# Mutating a nanobody against UPF0401 protein ECP_3010

Our target is UPF0401 protein ECP_3010 from Escherichia coli.

Target sequence: MPGCTSRLLPEGPFSRNQALAVTTAYLNVLIEDDQGTHFRLVIRNAEGQLRWRCWNFEPDAGKQLNPYLASEGILRQ

Starting nanobody, numbered sequentially along the chain: EVQLVESGGGLVQAGGSLRLSCAASGFSVRYSDMGWYRQAPGKQRVVVASITSGGRTAYPDSVKGRFTISRDNAKNTVYLQMNSLKPEDTAVYYCAKDEPRIGGYIFHWGQGTQVTVSS

Computed backbone of the complex, before any changes:
Amino acid sequence: MPGCTSRLLPEGPFSRNQALAVTTAYLNVLIEDDQGTHFRLVIRNAEGQLRWRCWNFEPDAGKQLNPYLASEGILRQ
Amino acid sequence: EVQLVESGGGLVQAGGSLRLSCAASGFSVRYSDMGWYRQAPGKQRVVVASITSGGRTAYPDSVKGRFTISRDNAKNTVYLQMNSLKPEDTAVYYCAKDEPRIGGYIFHWGQGTQVTVSS
């Protein structure tokens, strides 16, 4: 199963377009608390339980999220 | 019953400081994701500070370096220290508890405290 390659974020803050690329790629990744410029990107498991989230403006936002994208992201297909 | 009561708002000159308090009851702030939001008239509520149960804080660029969220678990209280205040910071400030749910979350809000920064 070659699905070990995942769509990752930049390690720092990320843009809305970068977040949308991720929510398009993964079924279980959502934008929540969306204030326009600022929003959270959220990863939930198959049961809907929160695994991780952070604001798009955090200095290490992508570094926080990328391990969860790699390990728990459910690719759209 | 979750309750959040904000205090410490008021009128302050530009460049001044205020410390807001959020007294919580019905839950422990120690184990909760908490935040400060503000709302200017006719605008949506927006985040100005957050703190996770693990203690990680986050600030948008508009307030970073000027605002600090903290908590005192013994008093079950969350604080927002606001320094170098600007007229743009004028808003009602709300304390929030973010309670995760299956497939979503619930915000619990206080009644808010007015902060007015004069030029």

Every structure and binding effect here is predicted by computation, not measured.

## Serine in place of Tyr105

We begin in the binder's CDR3 loop, with serine in place of Tyr105. Per the model, this boosts affinity for the target, and the variant becomes our working design.

The tyrosine lies against target Glu32 and Asp33 and hydrogen bonds to the latter's backbone. Serine gives that up for a hydrogen bond to target Arg53. A small polar group may suit this charged patch better than a ring, even though binder Asp98 now sits near the like charge of target Asp33.

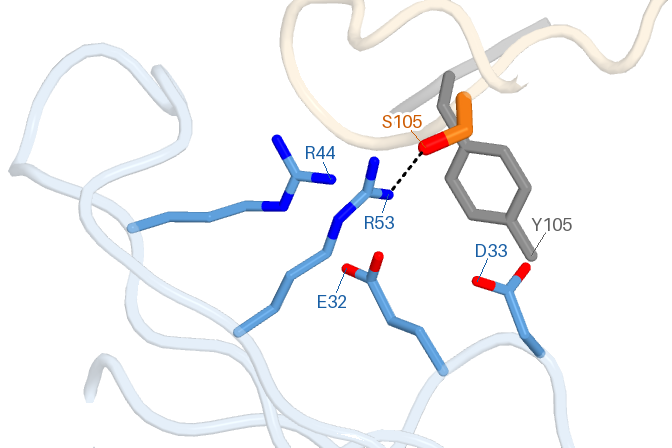
Serine (orange) in place of Tyr105 (gray), with target Glu32, Asp33, Arg44 and Arg53 in blue. Only one of the repeated predictions is pictured each time, with dashes for its possible hydrogen bonds; the text goes by what most predictions agree on, which may be fewer bonds.

## Glutamate in place of Gly103

Next, in the same loop, comes glutamate in place of Gly103. There is reason to expect weaker binding, though with some doubt, and we keep the glycine.

Glycine makes a backbone-to-backbone hydrogen bond with target Gly48. Glutamate loses it and only grazes target Arg44, and new hydrogen bonds elsewhere in the loop apparently fail to compensate. Glycine can adopt backbone angles that strain other residues, and this loop may need that freedom.

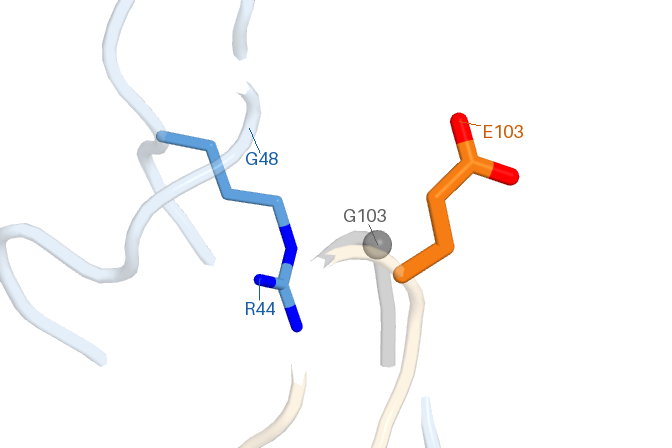
Glutamate in place of Gly103, with target Arg44 and Gly48.

## Leucine in place of Ile102

Now step back one residue, to leucine in place of Ile102. Predicted affinity stands about level with that of the working design, which stays as it is. Both side chains rest against target Gly48 and Gln49, so this contact seems indifferent to where the side chain branches.

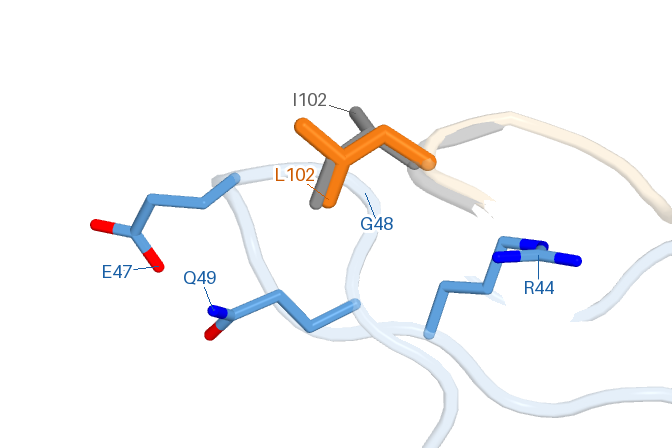
Leucine in place of Ile102, with target Arg44, Glu47, Gly48 and Gln49.

## Isoleucine in place of Tyr59

Over in CDR2, we have isoleucine in place of Tyr59. Computed affinity is essentially unaltered, and the tyrosine stays. Either residue merely brushes target Phe57, so there is presumably little to lose. A backbone hydrogen bond appears between binder Asp98 and target Arg53, without evident benefit.

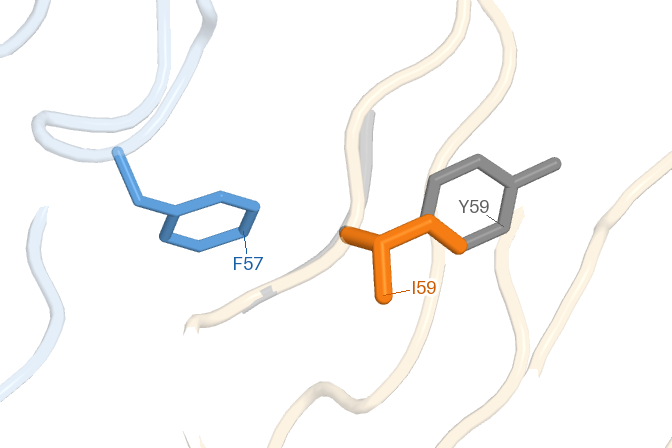
Isoleucine in place of Tyr59, with target Phe57.

## Tyrosine in place of Ser105, glutamate in place of Ile106

Here two CDR3 mutations arrive together: tyrosine in place of Ser105 and glutamate in place of Ile106. Modelled engagement of the target wanes, and neither is carried forward.

The returning tyrosine touches and hydrogen bonds to target Glu32 and Asp33, but serine's bond to target Arg53 goes. So do the bond from binder Gly103 to target Gly48 and the contact of binder Phe107 with target Asp33. Position 106 has no lasting contact either way. The result agrees with a preference for serine, but we cannot divide the blame between the mutations.

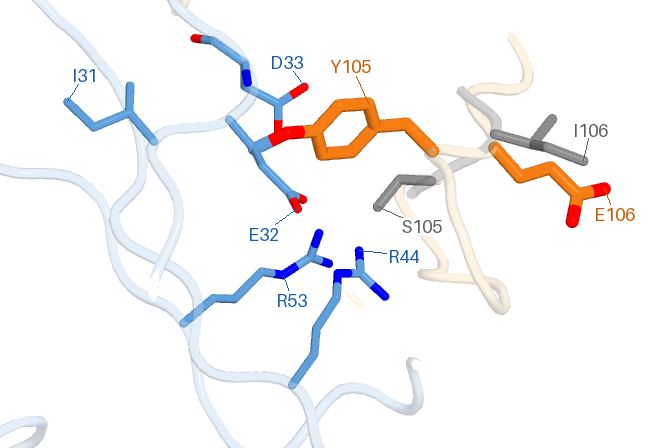
Tyrosine in place of Ser105 and glutamate in place of Ile106, with target Ile31, Glu32, Asp33, Arg44 and Arg53.

## Phenylalanine in place of Pro100

What about phenylalanine in place of Pro100, also in CDR3? Per the model, it leaves affinity about where it is, so we do not adopt it.

Proline touches target Leu50, while the aromatic ring also reaches target Val42, Arg44 and Arg53. But look at the loop's backbone: binder Arg101 and Gly104 lose their hydrogen bonds to target Arg44, and Gly103 its bond to target Gly48, although Ile102 picks up a bond to that arginine. The gains and losses plausibly cancel.

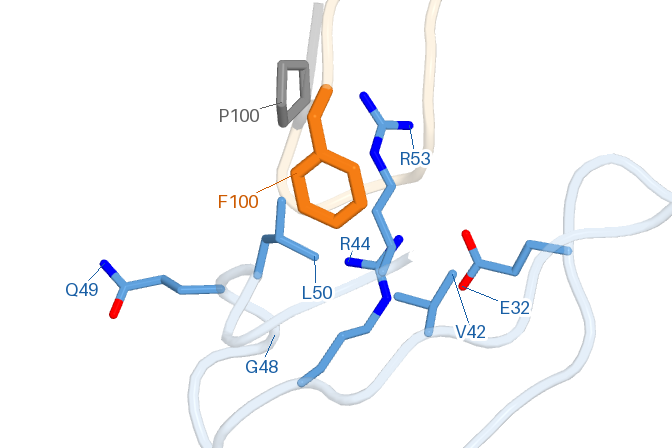
Phenylalanine in place of Pro100, with target residues including Val42, Arg44, Leu50 and Arg53.

## Leucine in place of Ile102, lysine in place of Phe107

This variant pairs leucine in place of Ile102 with lysine in place of Phe107, both in CDR3. There is reason to expect stronger binding, and both mutations enter the working design.

Leucine keeps the contacts with target Gly48 and Gln49. Where phenylalanine simply leans on target Asp33, lysine forms a salt bridge, albeit near the positive charge of target Arg40. Binder Asp98 also gains a backbone hydrogen bond to target Arg53. Since leucine alone makes no clear difference, the likely source of the gain is lysine, a natural partner for a carboxylate.

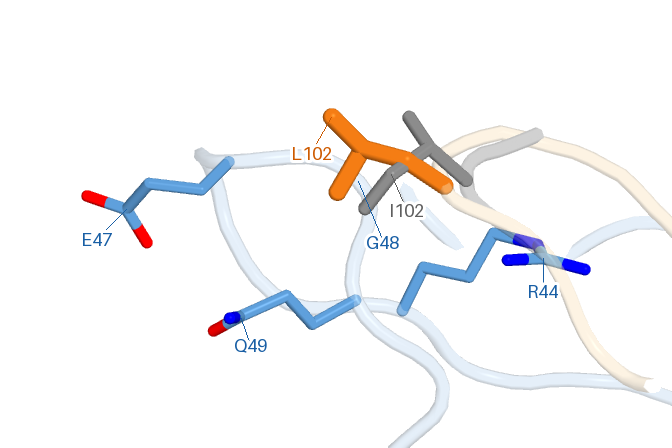
Leucine in place of Ile102, with target Arg44, Glu47, Gly48 and Gln49.

## Aspartate in place of Gly103

Now consider aspartate in place of Gly103 in CDR3. Predicted affinity falls below that of the working design, so glycine remains.

The backbone bond to target Gly48 disappears again, and aspartate finds no stable partner. Binder Ser50 and Ser105 gain hydrogen bonds, evidently not enough. Both acids tried here lose the same bond, which suggests that loop shape matters, though we cannot rule out an effect of charge.

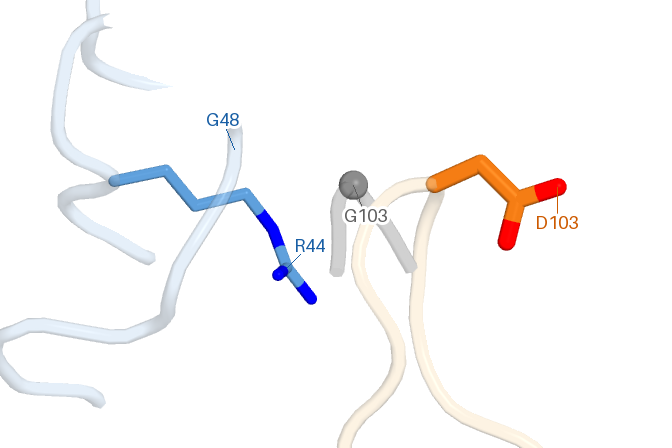
Aspartate in place of Gly103, with target Arg44 and Gly48.

## Glutamate in place of binder Asp33

The binder has an Asp33 of its own, in CDR1, and this variant puts glutamate in its place. Computed affinity is probably compromised, and we keep the aspartate.

Aspartate forms a salt bridge with target Arg53, and the longer glutamate reaches target Arg40 as well. Meanwhile, binder Tyr37 comes away from target Trp55, and binder Arg56 from target Trp52. The added bridge may not be worth that lost tryptophan packing.

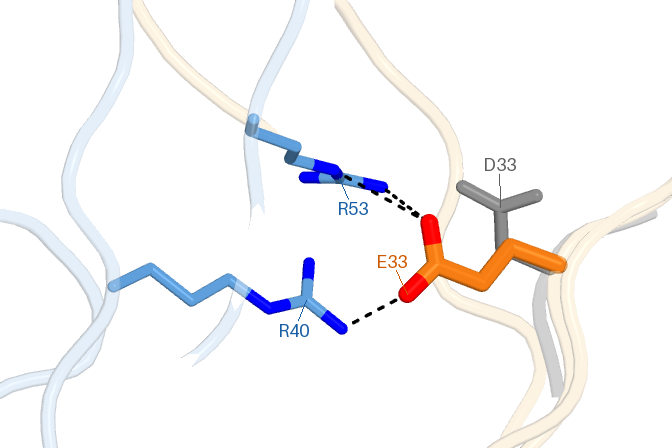
Glutamate in place of binder Asp33, with target Arg40 and Arg53.

## Phenylalanine in place of Ser50

Back in CDR2, take phenylalanine in place of Ser50. Engagement of the target is predicted to weaken, so serine stays.

In the working design, this serine makes only glancing contact with target Trp55. The ring presses against both Trp55 and target Arg40, but other packing gives way: binder Tyr37 with target Trp55, binder Val47 with target Gln35, and binder Arg56 with target Trp52. My reading is that bulk here displaces its neighbours.

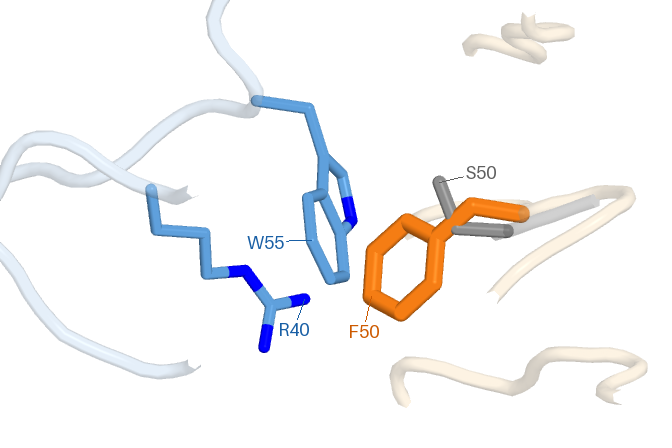
Phenylalanine in place of Ser50, with target Arg40 and Trp55.

## Threonine in place of Arg101

We return to CDR3 for threonine in place of Arg101. Per the model, this lifts affinity slightly, and it joins the working design.

Both residues hydrogen bond to target Arg44 through their backbone, so the contacts do not explain the gain. Shedding a positive charge near an arginine-rich surface might help, but that is conjecture.

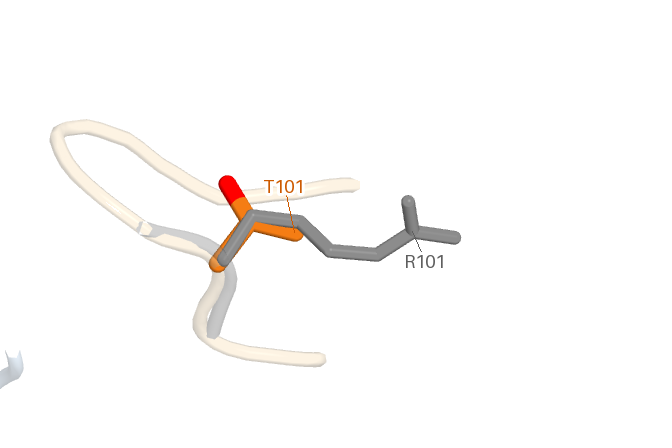
Threonine in place of Arg101, with no target residue near enough to be drawn.

## Methionine in place of Pro100

Next door, we have methionine in place of Pro100. There is reason to expect far weaker binding, and the variant is set aside.

Methionine touches target Leu50, just as proline does. The differences lie elsewhere: binder Asp98 trades its salt bridge and backbone hydrogen bond with target Arg53 for simple packing, and binder Leu102 leaves target Gly48. Losing a charge partner for Arg53 with no replacement may account for much of the drop.

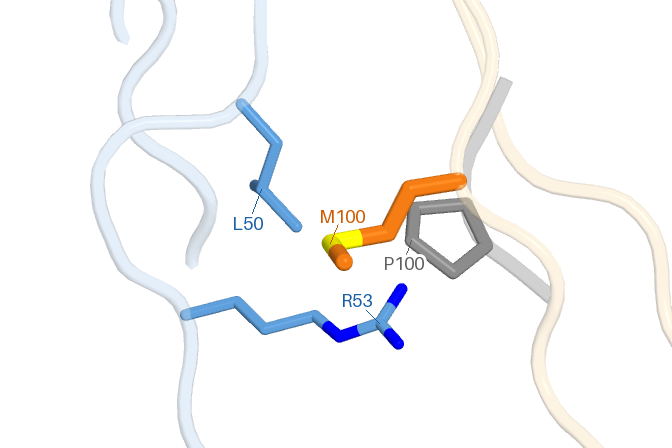
Methionine in place of Pro100, with target Leu50 and Arg53.

## Aspartate in place of Pro100

At the same position, now take aspartate in place of Pro100. Predicted affinity stands above that of the working design, and we carry the mutation forward.

Aspartate exchanges the contact with target Leu50 for a salt bridge to target Arg53. Binder Asp98 now rests against that arginine, while both Asp98 and Thr101 lose backbone hydrogen bonds. Compare the replacements here: giving up proline seems to disturb the loop each time. Methionine apparently offers little in return, phenylalanine breaks even through packing, and aspartate more than repays the cost through charge.

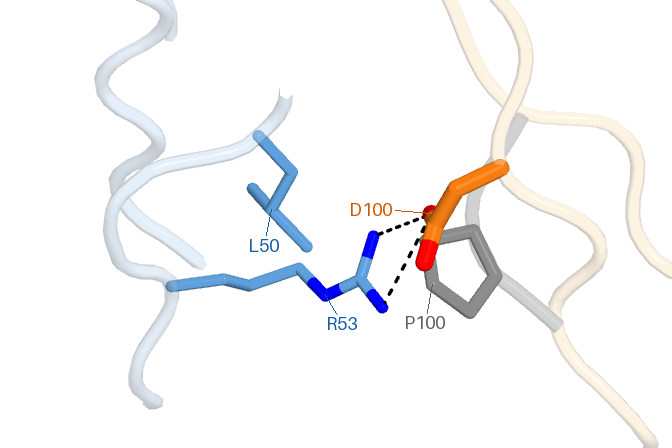
Aspartate in place of Pro100, with target Leu50 and Arg53.

## Asparagine in place of Arg56

In CDR2, we turn to asparagine in place of Arg56. Modelled engagement of the target wanes, and the arginine stays.

Arginine forms a salt bridge with target Asp60 and lies against Gln64 in a target helix. The shorter, neutral asparagine instead hydrogen bonds to target Glu58. Binder Ala58 and Thr101 regain contacts, but this acidic stretch of the target seems to prefer reach and positive charge.

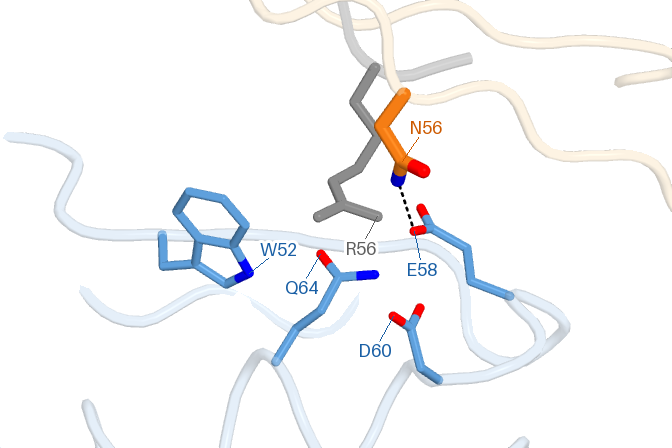
Asparagine in place of Arg56, with target Trp52, Glu58, Asp60 and Gln64.

## The design with Asp100, Thr101, Leu102, Ser105 and Lys107

Our best design overall carries these five mutations, all in CDR3. It is predicted to bind far better than the starting nanobody, and its interface is modelled with confidence.

Final sequence: EVQLVESGGGLVQAGGSLRLSCAASGFSVRYSDMGWYRQAPGKQRVVVASITSGGRTAYPDSVKGRFTISRDNAKNTVYLQMNSLKPEDTAVYYCAKDEDTLGGSIKHWGQGTQVTVSS

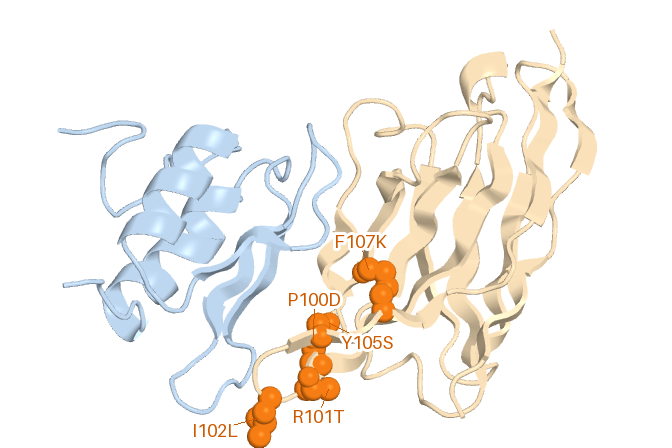
The whole final complex, with the target pale blue, the binder pale orange and the side chains that differ from the start as orange spheres.

So what does this target want? The predictions favor matched charges. Binder aspartates at 33 and 100 pair with Arg53, and Asp98 with Arg40, both on target strands. Long, positive side chains at binder positions 56 and 107 meet Asp60 and Asp33, respectively, in target loops.

They also favor small residues in particular places: serine at 105, serine at 50 beside target Trp55, and glycine at 103, where the backbone bonds to target Gly48. Either leucine or isoleucine serves at 102, and threonine has a slight edge over arginine at 101. Binder framework residues Tyr37, Gln44, Val46, Val47 and Pro60 together cover target Gln35, His38, Trp55 and Phe57, though no variant tests them.

Finally, the predictions argue against acids at binder position 103, methionine at 100, a bulky ring at 50, a short neutral residue at 56, and probably a longer acid at 33. A side chain can gain contacts while its neighbours lose theirs, so judge each mutation across the whole interface.